Side-chain replacements in an antibody Fv against a VOC domain-containing protein

The target was a VOC domain-containing protein: MDIKLSQCFIAVDDHEAALGFYRDALGLEVRNDVGFEGMRWVTLGSPTQPEVEVVLEPPVADPGATDADRQAAAELLAKGLLRAVNFRTADCDATFEQIRASGADVLQEPMDQPYGVRDCAFRDPAGNMVRFAQPRK

The starting Fv, numbered sequentially along each chain, was: VH: EVQLVQSGAEVKKPGSSVKVSCKASGYTFTDHYISWVRQAPGQGLEWMGIINPRYGITNYAQKFQGRVTITADESTSTAYMELSSLRSEDTAVYYCAREKGKGSDDKGYWGQGTLVTVSS VL: NFMLTQPHSVSESPGKTVTISCTRSSGSGGRLYVQWYQQRPGSAPTTVIYENNKRPSGVPDRFSGSIDSSSNSASLTISGLKTEDEADYYCQSFDYFENSKVFGGGTKLTVL

Backbone model:
Amino acid sequence: MDIKLSQCFIAVDDHEAALGFYRDALGLEVRNDVGFEGMRWVTLGSPTQPEVEVVLEPPVADPGATDADRQAAAELLAKGLLRAVNFRTADCDATFEQIRASGADVLQEPMDQPYGVRDCAFRDPAGNMVRFAQPRK
Amino acid sequence: EVQLVQSGAEVKKPGSSVKVSCKASGYTFTDHYISWVRQAPGQGLEWMGIINPRYGITNYAQKFQGRVTITADESTSTAYMELSSLRSEDTAVYYCAREKGKGSDDKGYWGQGTLVTVSS
Amino acid sequence: NFMLTQPHSVSESPGKTVTISCTRSSGSGGRLYVQWYQQRPGSAPTTVIYENNKRPSGVPDRFSGSIDSSSNSASLTISGLKTEDEADYYCQSFDYFENSKVFGGGTKLTVL
């Protein structure tokens, strides 16, 4: 079996705010941007990693979802309890300083982990945790 | 009041191009996608493509890939659809339509349509 | 892209109920999301159903929409038919994998 990851989905409640983080602060490029029924899907990718994409999706796109379901999803998202996304970086400290300079919400400053990485973390505008890990040899 | 006003009817020869305009008013132009839809005489609706006017990012139906170009000019609040290498089967009414906004419950906003006739 | 198949025409008497089907071709991806449009001769389409089963403001409650996941289809139902309902009706959906929209072939409703 030869399968490869092509897309992951991150729920966001304000696509323009999310683009301020993912496109403007992180430097991801927009590869697709489509709307349907007031919902929006924005596809992003790293310029150096053409095969893998992150899709910014609506939190609840199922038309059968109740108002209670939508409210619950919004609460969990805002608390950062839905998703985490990890990126690899060659230089965690430089990555951290560049993203911090954009005004992004810091969750963890750079630190060496006992399992052989140096990482940091931010909260995206929707509440998701986004981590940047530099492998140590 | 939201309005989409399109350019007037055109008669074109095979092999040429046509560019239809769609001027939007009554809302913030960059807040809504614009789709282009055509309808040949006596036929159904056919989706051609979509643009996000804020960024100029487009997505085209596979049938029109390579022949259609959709653009937007924020300064004039106008979207354009250009179709090249015209054939007689491209004779149709061409519509622009504002895509539904988040949380909106309106019946949609469409331009009045532009008849493009392709004949020798 | 997938296809959306609608009956070419349907007819029914005033006061009765009609159902117009919209069937998505097999092998398509994702959850089925459908809008329904009404188009009278010489006019641009208007939305009568969005998000499978919701009515825009101003659309009478005798218009309803539904999804049948087992048959990969959507339906537009018009009860209490009026002569003013005579029009062409189109379903539309979104192909998430191709980032494209697809119209059904359209159904001409005649109210006899």
């Amino acid at each position: 079996m030869d399968i490869k990851l092509s897309q992951c989905f991150i729920a966001v409640d304000d696509h323009e705010a999310a683009l301020g983080f993912y496109r403007d602060a992180l430097g991801l490029e927009v590869r697709n941007d489509v709307g349907f029924e007031g919902m929006r899907w924005v596809t992003l990718g790293s310029p150096t990693q053409p095969e893998v994409e992150v899709v910014l999706e609506p939190p609840v796109a199922d038309p059968g979802a109740t108002d209670a379901d939508r409210q619950a999803a919004a609460e969990l998202l805002a608390k950062g309890l839905l998703r985490a996304v990890n990126f690899r970086t060659a230089d965690c400290d430089a990555t951290f300083e560049q993203i911090r300079a954009s005004g992004a919400d810091v969750l963890q400053e750079p630190m060496d982990q006992p399992y052989g990485v140096r990482d940091c973390a931010f909260r995206d505008p929707a509440g998701n945790m986004v981590r940047f890990a530099q492998p140590r040899k | 009041e939201v309005q989409l006003v399109q350019s007037g009817a055109e008669v074109k020869k095979p092999g040429s191009s046509v560019k239809v305009s769609c001027k939007a008013s009554g809302y913030t132009f960059t807040d809504h996608y614009i789709s282009w839809v055509r309808q040949a005489p006596g036929q159904g609706l056919e989706w051609m493509g979509i643009i996000n006017p804020r960024y100029g990012i487009t997505n085209y139906a596979q049938k029109f890939q390579g022949r259609v170009t959709i653009t937007a000019d924020e300064s004039t609040s106008t979207a354009y659809m250009e179709l090249s290498s015209l054939r007689s089967e491209d004779t149709a009414v061409y519509y622009c339509a504002r895509e539904k906004g988040k949380g909106s419950d309106d019946k949609g906003y469409w331009g009045q349509g532009t008849l493009v006739t392709v004949s020798s | 892209n997938f296809m959306l198949t609608q009956p070419h025409s349907v007819s029914e008497s005033p006061g009765k109920t009609v159902t117009i089907s919209c069937t998505r071709s097999s092998g398509s991806g994702g959850r089925l999301y459908v809008q329904w449009y009404q188009q009278r001769p010489g006019s641009a389409p208007t939305t009568v159903i969005y998000e499978n089963n919701k009515r825009p403001s101003g659309v009478p409650d005798r218009f309803s929409g539904s999804i049948d996941s087992s048959s990969n289809s959507a339906s537009l139902t018009i009860s209490g038919l009026k002569t003013e309902d005579e029009a062409d009706y189109y379903c539309q959906s979104f192909d998430y994998f191709e980032n494209s929209k697809v119209f059904g072939g359209g159904t001409k409703l005649t109210v006899l």

All structures were modelled, and the effects on binding are computed estimates that have not been tested by experiment.

1. The first design carried VH Y55E+T58N and VL Y33L. VH Y55 had hydrogen-bonded to target E16, VH T58 had grazed target N32, and VL Y33 had lain against target F36 and A61–P63, bonding to that loop's backbone. Compared with the start, the combination was predicted to preserve affinity, and it was not kept. VH E55 formed a salt bridge with target R23 but approached the like-charged E16, while VH N58 made no lasting contact. VL L33 lost the backbone bonds, and VL Q35 gained a bond to target E37. Gains and losses may have cancelled.

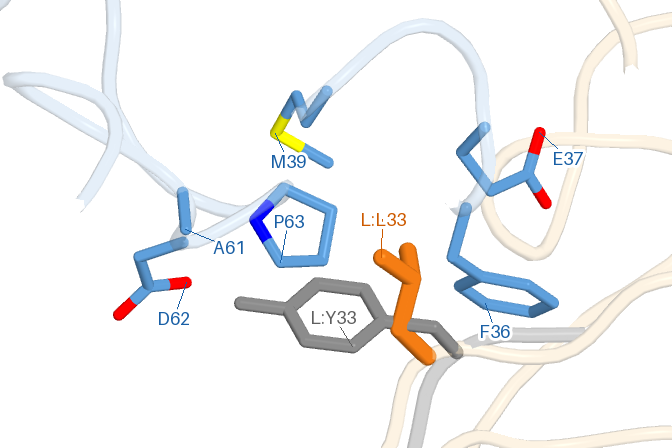
VL Y33L beside target F36, E37, M39 and A61–P63, with the old side chain gray, the new one orange and target residues blue. These views use one predicted model apiece and draw its polar contacts as dashes; a bond that most other predictions lack is treated as absent in the text.

2. VH Y33N replaced a tyrosine that hydrogen-bonded to target D33 and R40 and rested against V34 and G35. The variant probably bound far less strongly. It could not be placed reliably on the target, perhaps because asparagine lacks the ring's reach and packing surface.

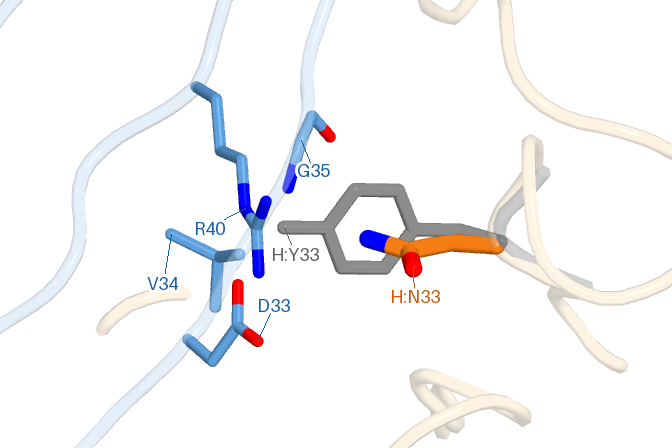
VH Y33N laid onto the earlier design's pose, with target D33, V34, G35 and R40.

3. VH G108E altered a CDR-H3 position with no lasting target contact. The replacement greatly strengthened predicted binding and was carried forward. The glutamate made no steady contact either; elsewhere, VH N59 gained a hydrogen bond to the target D33 backbone and VH K100 lost its backbone bond to target G38. These shifts did not explain so large a gain.

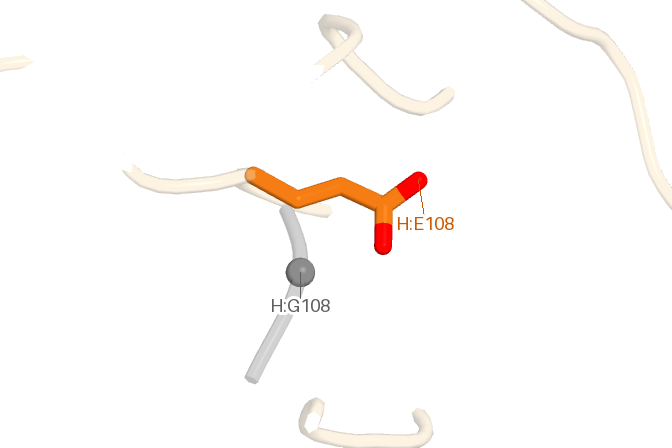
VH G108E, with no target residue near enough to be drawn.

4. VH Y55W was combined with VL L32V+V34R. The tyrosine had bonded to target E16 and touched L19, while the VL residues had only brushed target P63 and E37, respectively. In the model, this binder fell far short of the best design so far. VH W55 lay against target R23 without the E16 bond, both VL positions stayed peripheral, and VL Y33 gained a bond to target R70. The bulky indole may have suited the target helix poorly, although its effect was not isolated here.

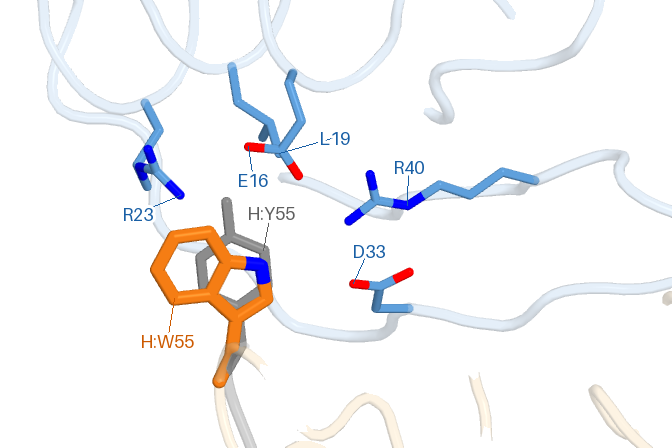
VH Y55W among target E16, L19, R23, D33 and R40.

5. VH G101L added a side chain where CDR-H3 just reached target G38. With this replacement, expected binding went down sharply. No dependable pose emerged, so contacts offered no explanation; leucine may have disturbed the loop's shape.

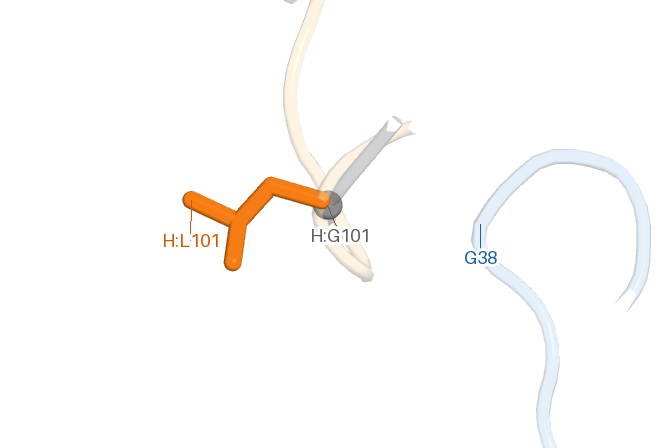
VH G101L next to target G38.

6. The next design joined VH N52S+K100R with VL G29S. VH N52 had hydrogen-bonded to target D33, VH K100 had leaned on target E37, and VL G29 had no regular partner. Predicted affinity was raised relative to the best design so far, and all three replacements were retained. VH S52 kept the D33 bond, VH R100 bonded to the backbone of target E37 and G38, and VL S29 remained uninvolved. Meanwhile, VH I50 met target F36, and VH Y55 moved from target E16 to V30. A firmer hold on the E37 loop may have helped, but no single replacement could be credited.

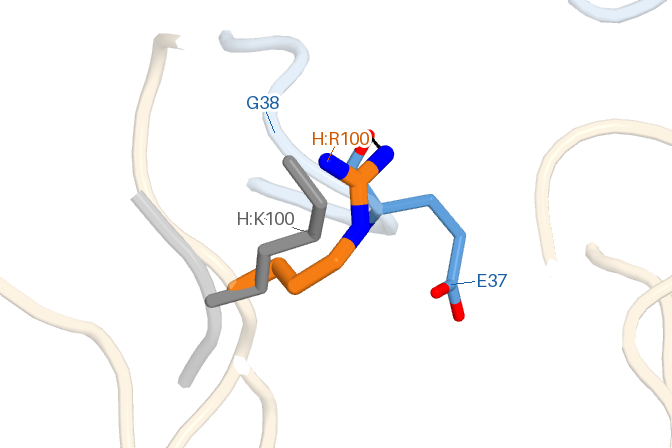
VH K100R beside target E37 and G38.

7. VH Y33H exchanged the tyrosine spanning target D33–G35 and R40 for a smaller aromatic residue. Compared with the best design so far, it was predicted to reduce affinity severely. Its placement was uncertain. A ring alone was apparently insufficient, possibly because the tyrosine hydroxyl was needed to reach D33 and R40.

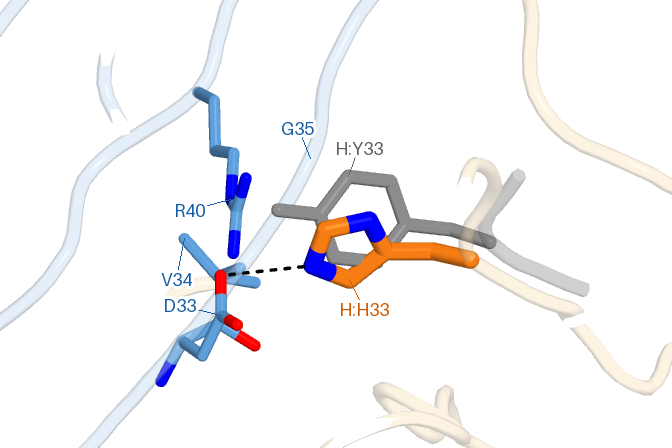
VH Y33H with target D33, V34, G35 and R40.

8. VH Y55W was next made alone, at a tyrosine that now bonded to target R23 and touched V30 and D33. This variant probably bound much less strongly. Tryptophan contacted all three and bonded to D33, but the R23 bond disappeared, as did backbone bonds from VH R100 to target G38 and from VL R31 to target D62. Accommodating the larger ring may have displaced other parts of the interface.

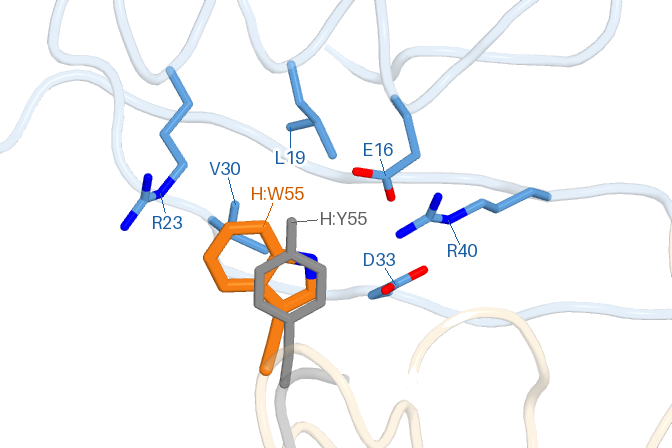
VH Y55W among target E16, L19, R23, V30, D33 and R40.

9. VL N99Y changed a CDR-L3 asparagine that rested on target V34. It strengthened modelled binding and was adopted. The tyrosine kept that contact and also reached target W41, which suggests that it covered more of this hydrophobic patch than the small amide could.

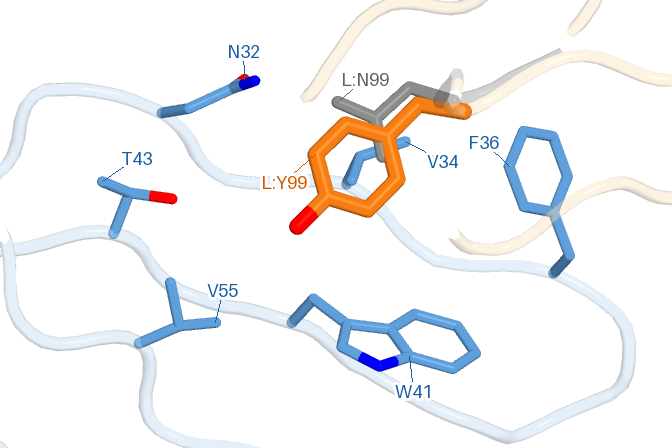
VL N99Y near target N32, V34, F36, W41, T43 and V55.

10. VH S52R was tried with VL R31L+Y33T. VH S52 had bonded to target D33, VL R31 had formed a salt bridge with target D62, and VL Y33 had touched target E37 and P63. The resulting binder was predicted to underperform the best design so far by a wide margin. VH R52 paired with target E16 in place of VH R54, but sat near the positive target R40. The shorter VL residues still touched the target A61–P63 loop, without the salt bridge, and VH W47 and I50 left target F36. Poorer charge pairing and packing could both have contributed.

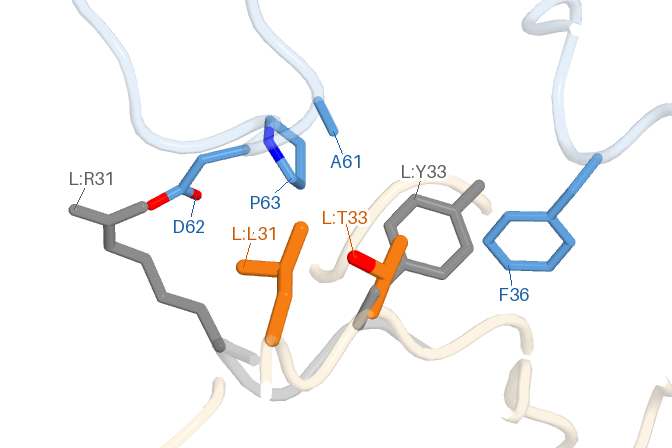
VL R31L+Y33T with target F36 and A61–P63, the old binder laid onto the new pose.

11. VH I50V+I57T+E108Y replaced isoleucines touching target F36 and N32, respectively, and a glutamate now close to target E37. When these were applied, computed binding dropped steeply. VH T57 bonded to the target D33 backbone and VH Y108 to target E37, but neither VH V50 nor W47 maintained contact with target F36. The new polar bonds may not have compensated for the lost hydrophobic packing.

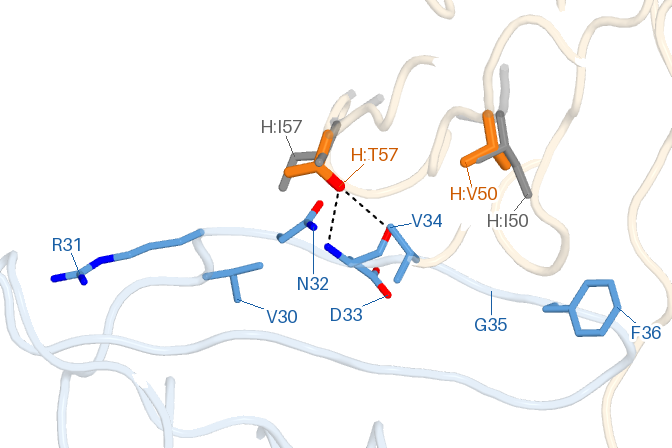
VH I50V+I57T along target V30–F36.

12. VH Y33I accompanied VL L32E+F94M. VH Y33 had held target D33–G35 and R40, VL L32 had skimmed target G64, and VL F94 had nestled among target F36, E37, M39, W41 and P63. Relative to the best design so far, predicted affinity was greatly lowered. The pose was too uncertain to assign contacts. Loss of the tyrosine was a plausible cause, given designs 2 and 7, though the VL replacements may have contributed.

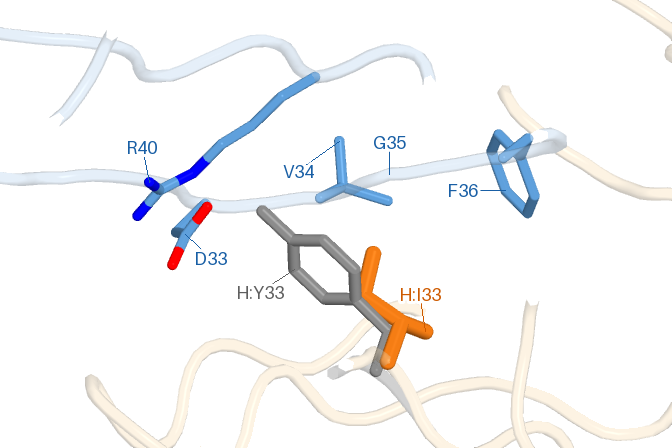
VH Y33I laid onto the earlier design's pose, with target D33–F36 and R40.

13. VH Y55F+G101Y with VL F94M altered, in order, the tyrosine bonded to target R23, the glycine near target G38 and the ring beside target F36 and W41. The set was predicted to leave affinity about unchanged and was not retained. VH F55 lay against target L19, R23, V30 and D33, VH Y101 reached target M39 and R40, and VL M94 touched only target F36. Target E37 lost its salt bridge with VH R100 but also its proximity to VH E99 and E108. These effects may have balanced, and glycine was evidently not indispensable at VH 101.

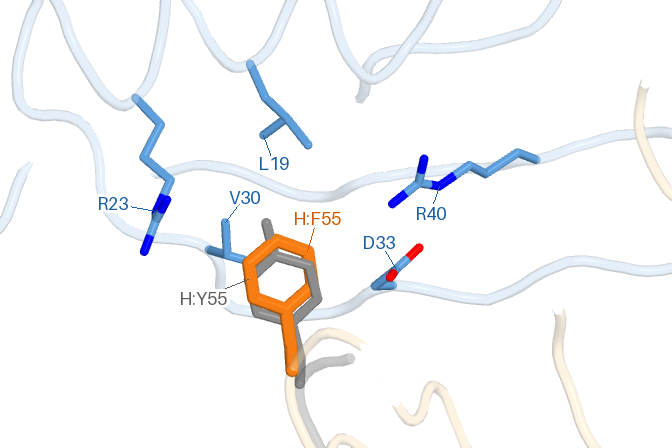
VH Y55F among target L19, R23, V30, D33 and R40.

14. VH Y33L+Y55F+I57M replaced the tyrosine bonded to target D33 and R40, the tyrosine bonded to target R23, and the isoleucine against target N32. The variant probably bound far more weakly. VH L33 retained only target V34, VH F55 moved to target Q7, and VH M57 had no stable partner. The Fv seemed to have shifted, plausibly for want of VH Y33.

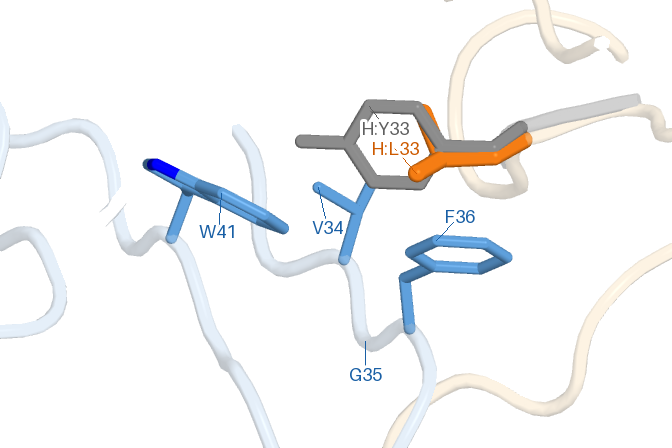
VH Y33L with target V34, G35, F36 and W41, the old binder laid onto the new pose.

Design 9 was the best overall and was predicted to bind far better than the start, through a confidently modelled interface. It carried VH N52S+K100R+G108E and VL G29S+N99Y: VH: EVQLVQSGAEVKKPGSSVKVSCKASGYTFTDHYISWVRQAPGQGLEWMGIISPRYGITNYAQKFQGRVTITADESTSTAYMELSSLRSEDTAVYYCARERGKGSDDKEYWGQGTLVTVSS VL: NFMLTQPHSVSESPGKTVTISCTRSSGSSGRLYVQWYQQRPGSAPTTVIYENNKRPSGVPDRFSGSIDSSSNSASLTISGLKTEDEADYYCQSFDYFEYSKVFGGGTKLTVL

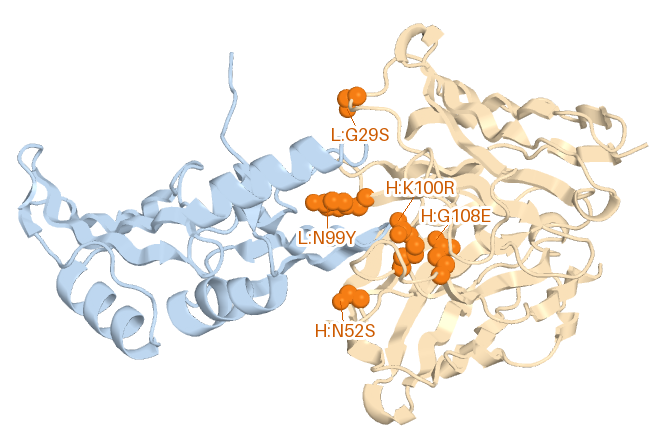
The final complex, with the target pale blue, the binder pale orange and side chains differing from the start as orange spheres.

The predictions favored a binder centered on target D33–W41. Tyrosine at VH 33 supplied packing and hydrogen bonds to target D33 and R40, supported by a small polar residue at VH 52. The hydrophobic target V34, F36 and W41 suited VH W47 and I50, VL F94 and, most clearly, tyrosine at VL 99. Arginines at VH 54, VH 100 and VL 31 complemented target E16, E37 and D62, although none was tested alone. Glutamate was strongly preferred to glycine at VH 108, for reasons the contacts did not reveal. The predictions disfavored every tested replacement of VH Y33, tryptophan at VH 55, leucine at VH 101, and combinations that withdrew the VH packing from target F36.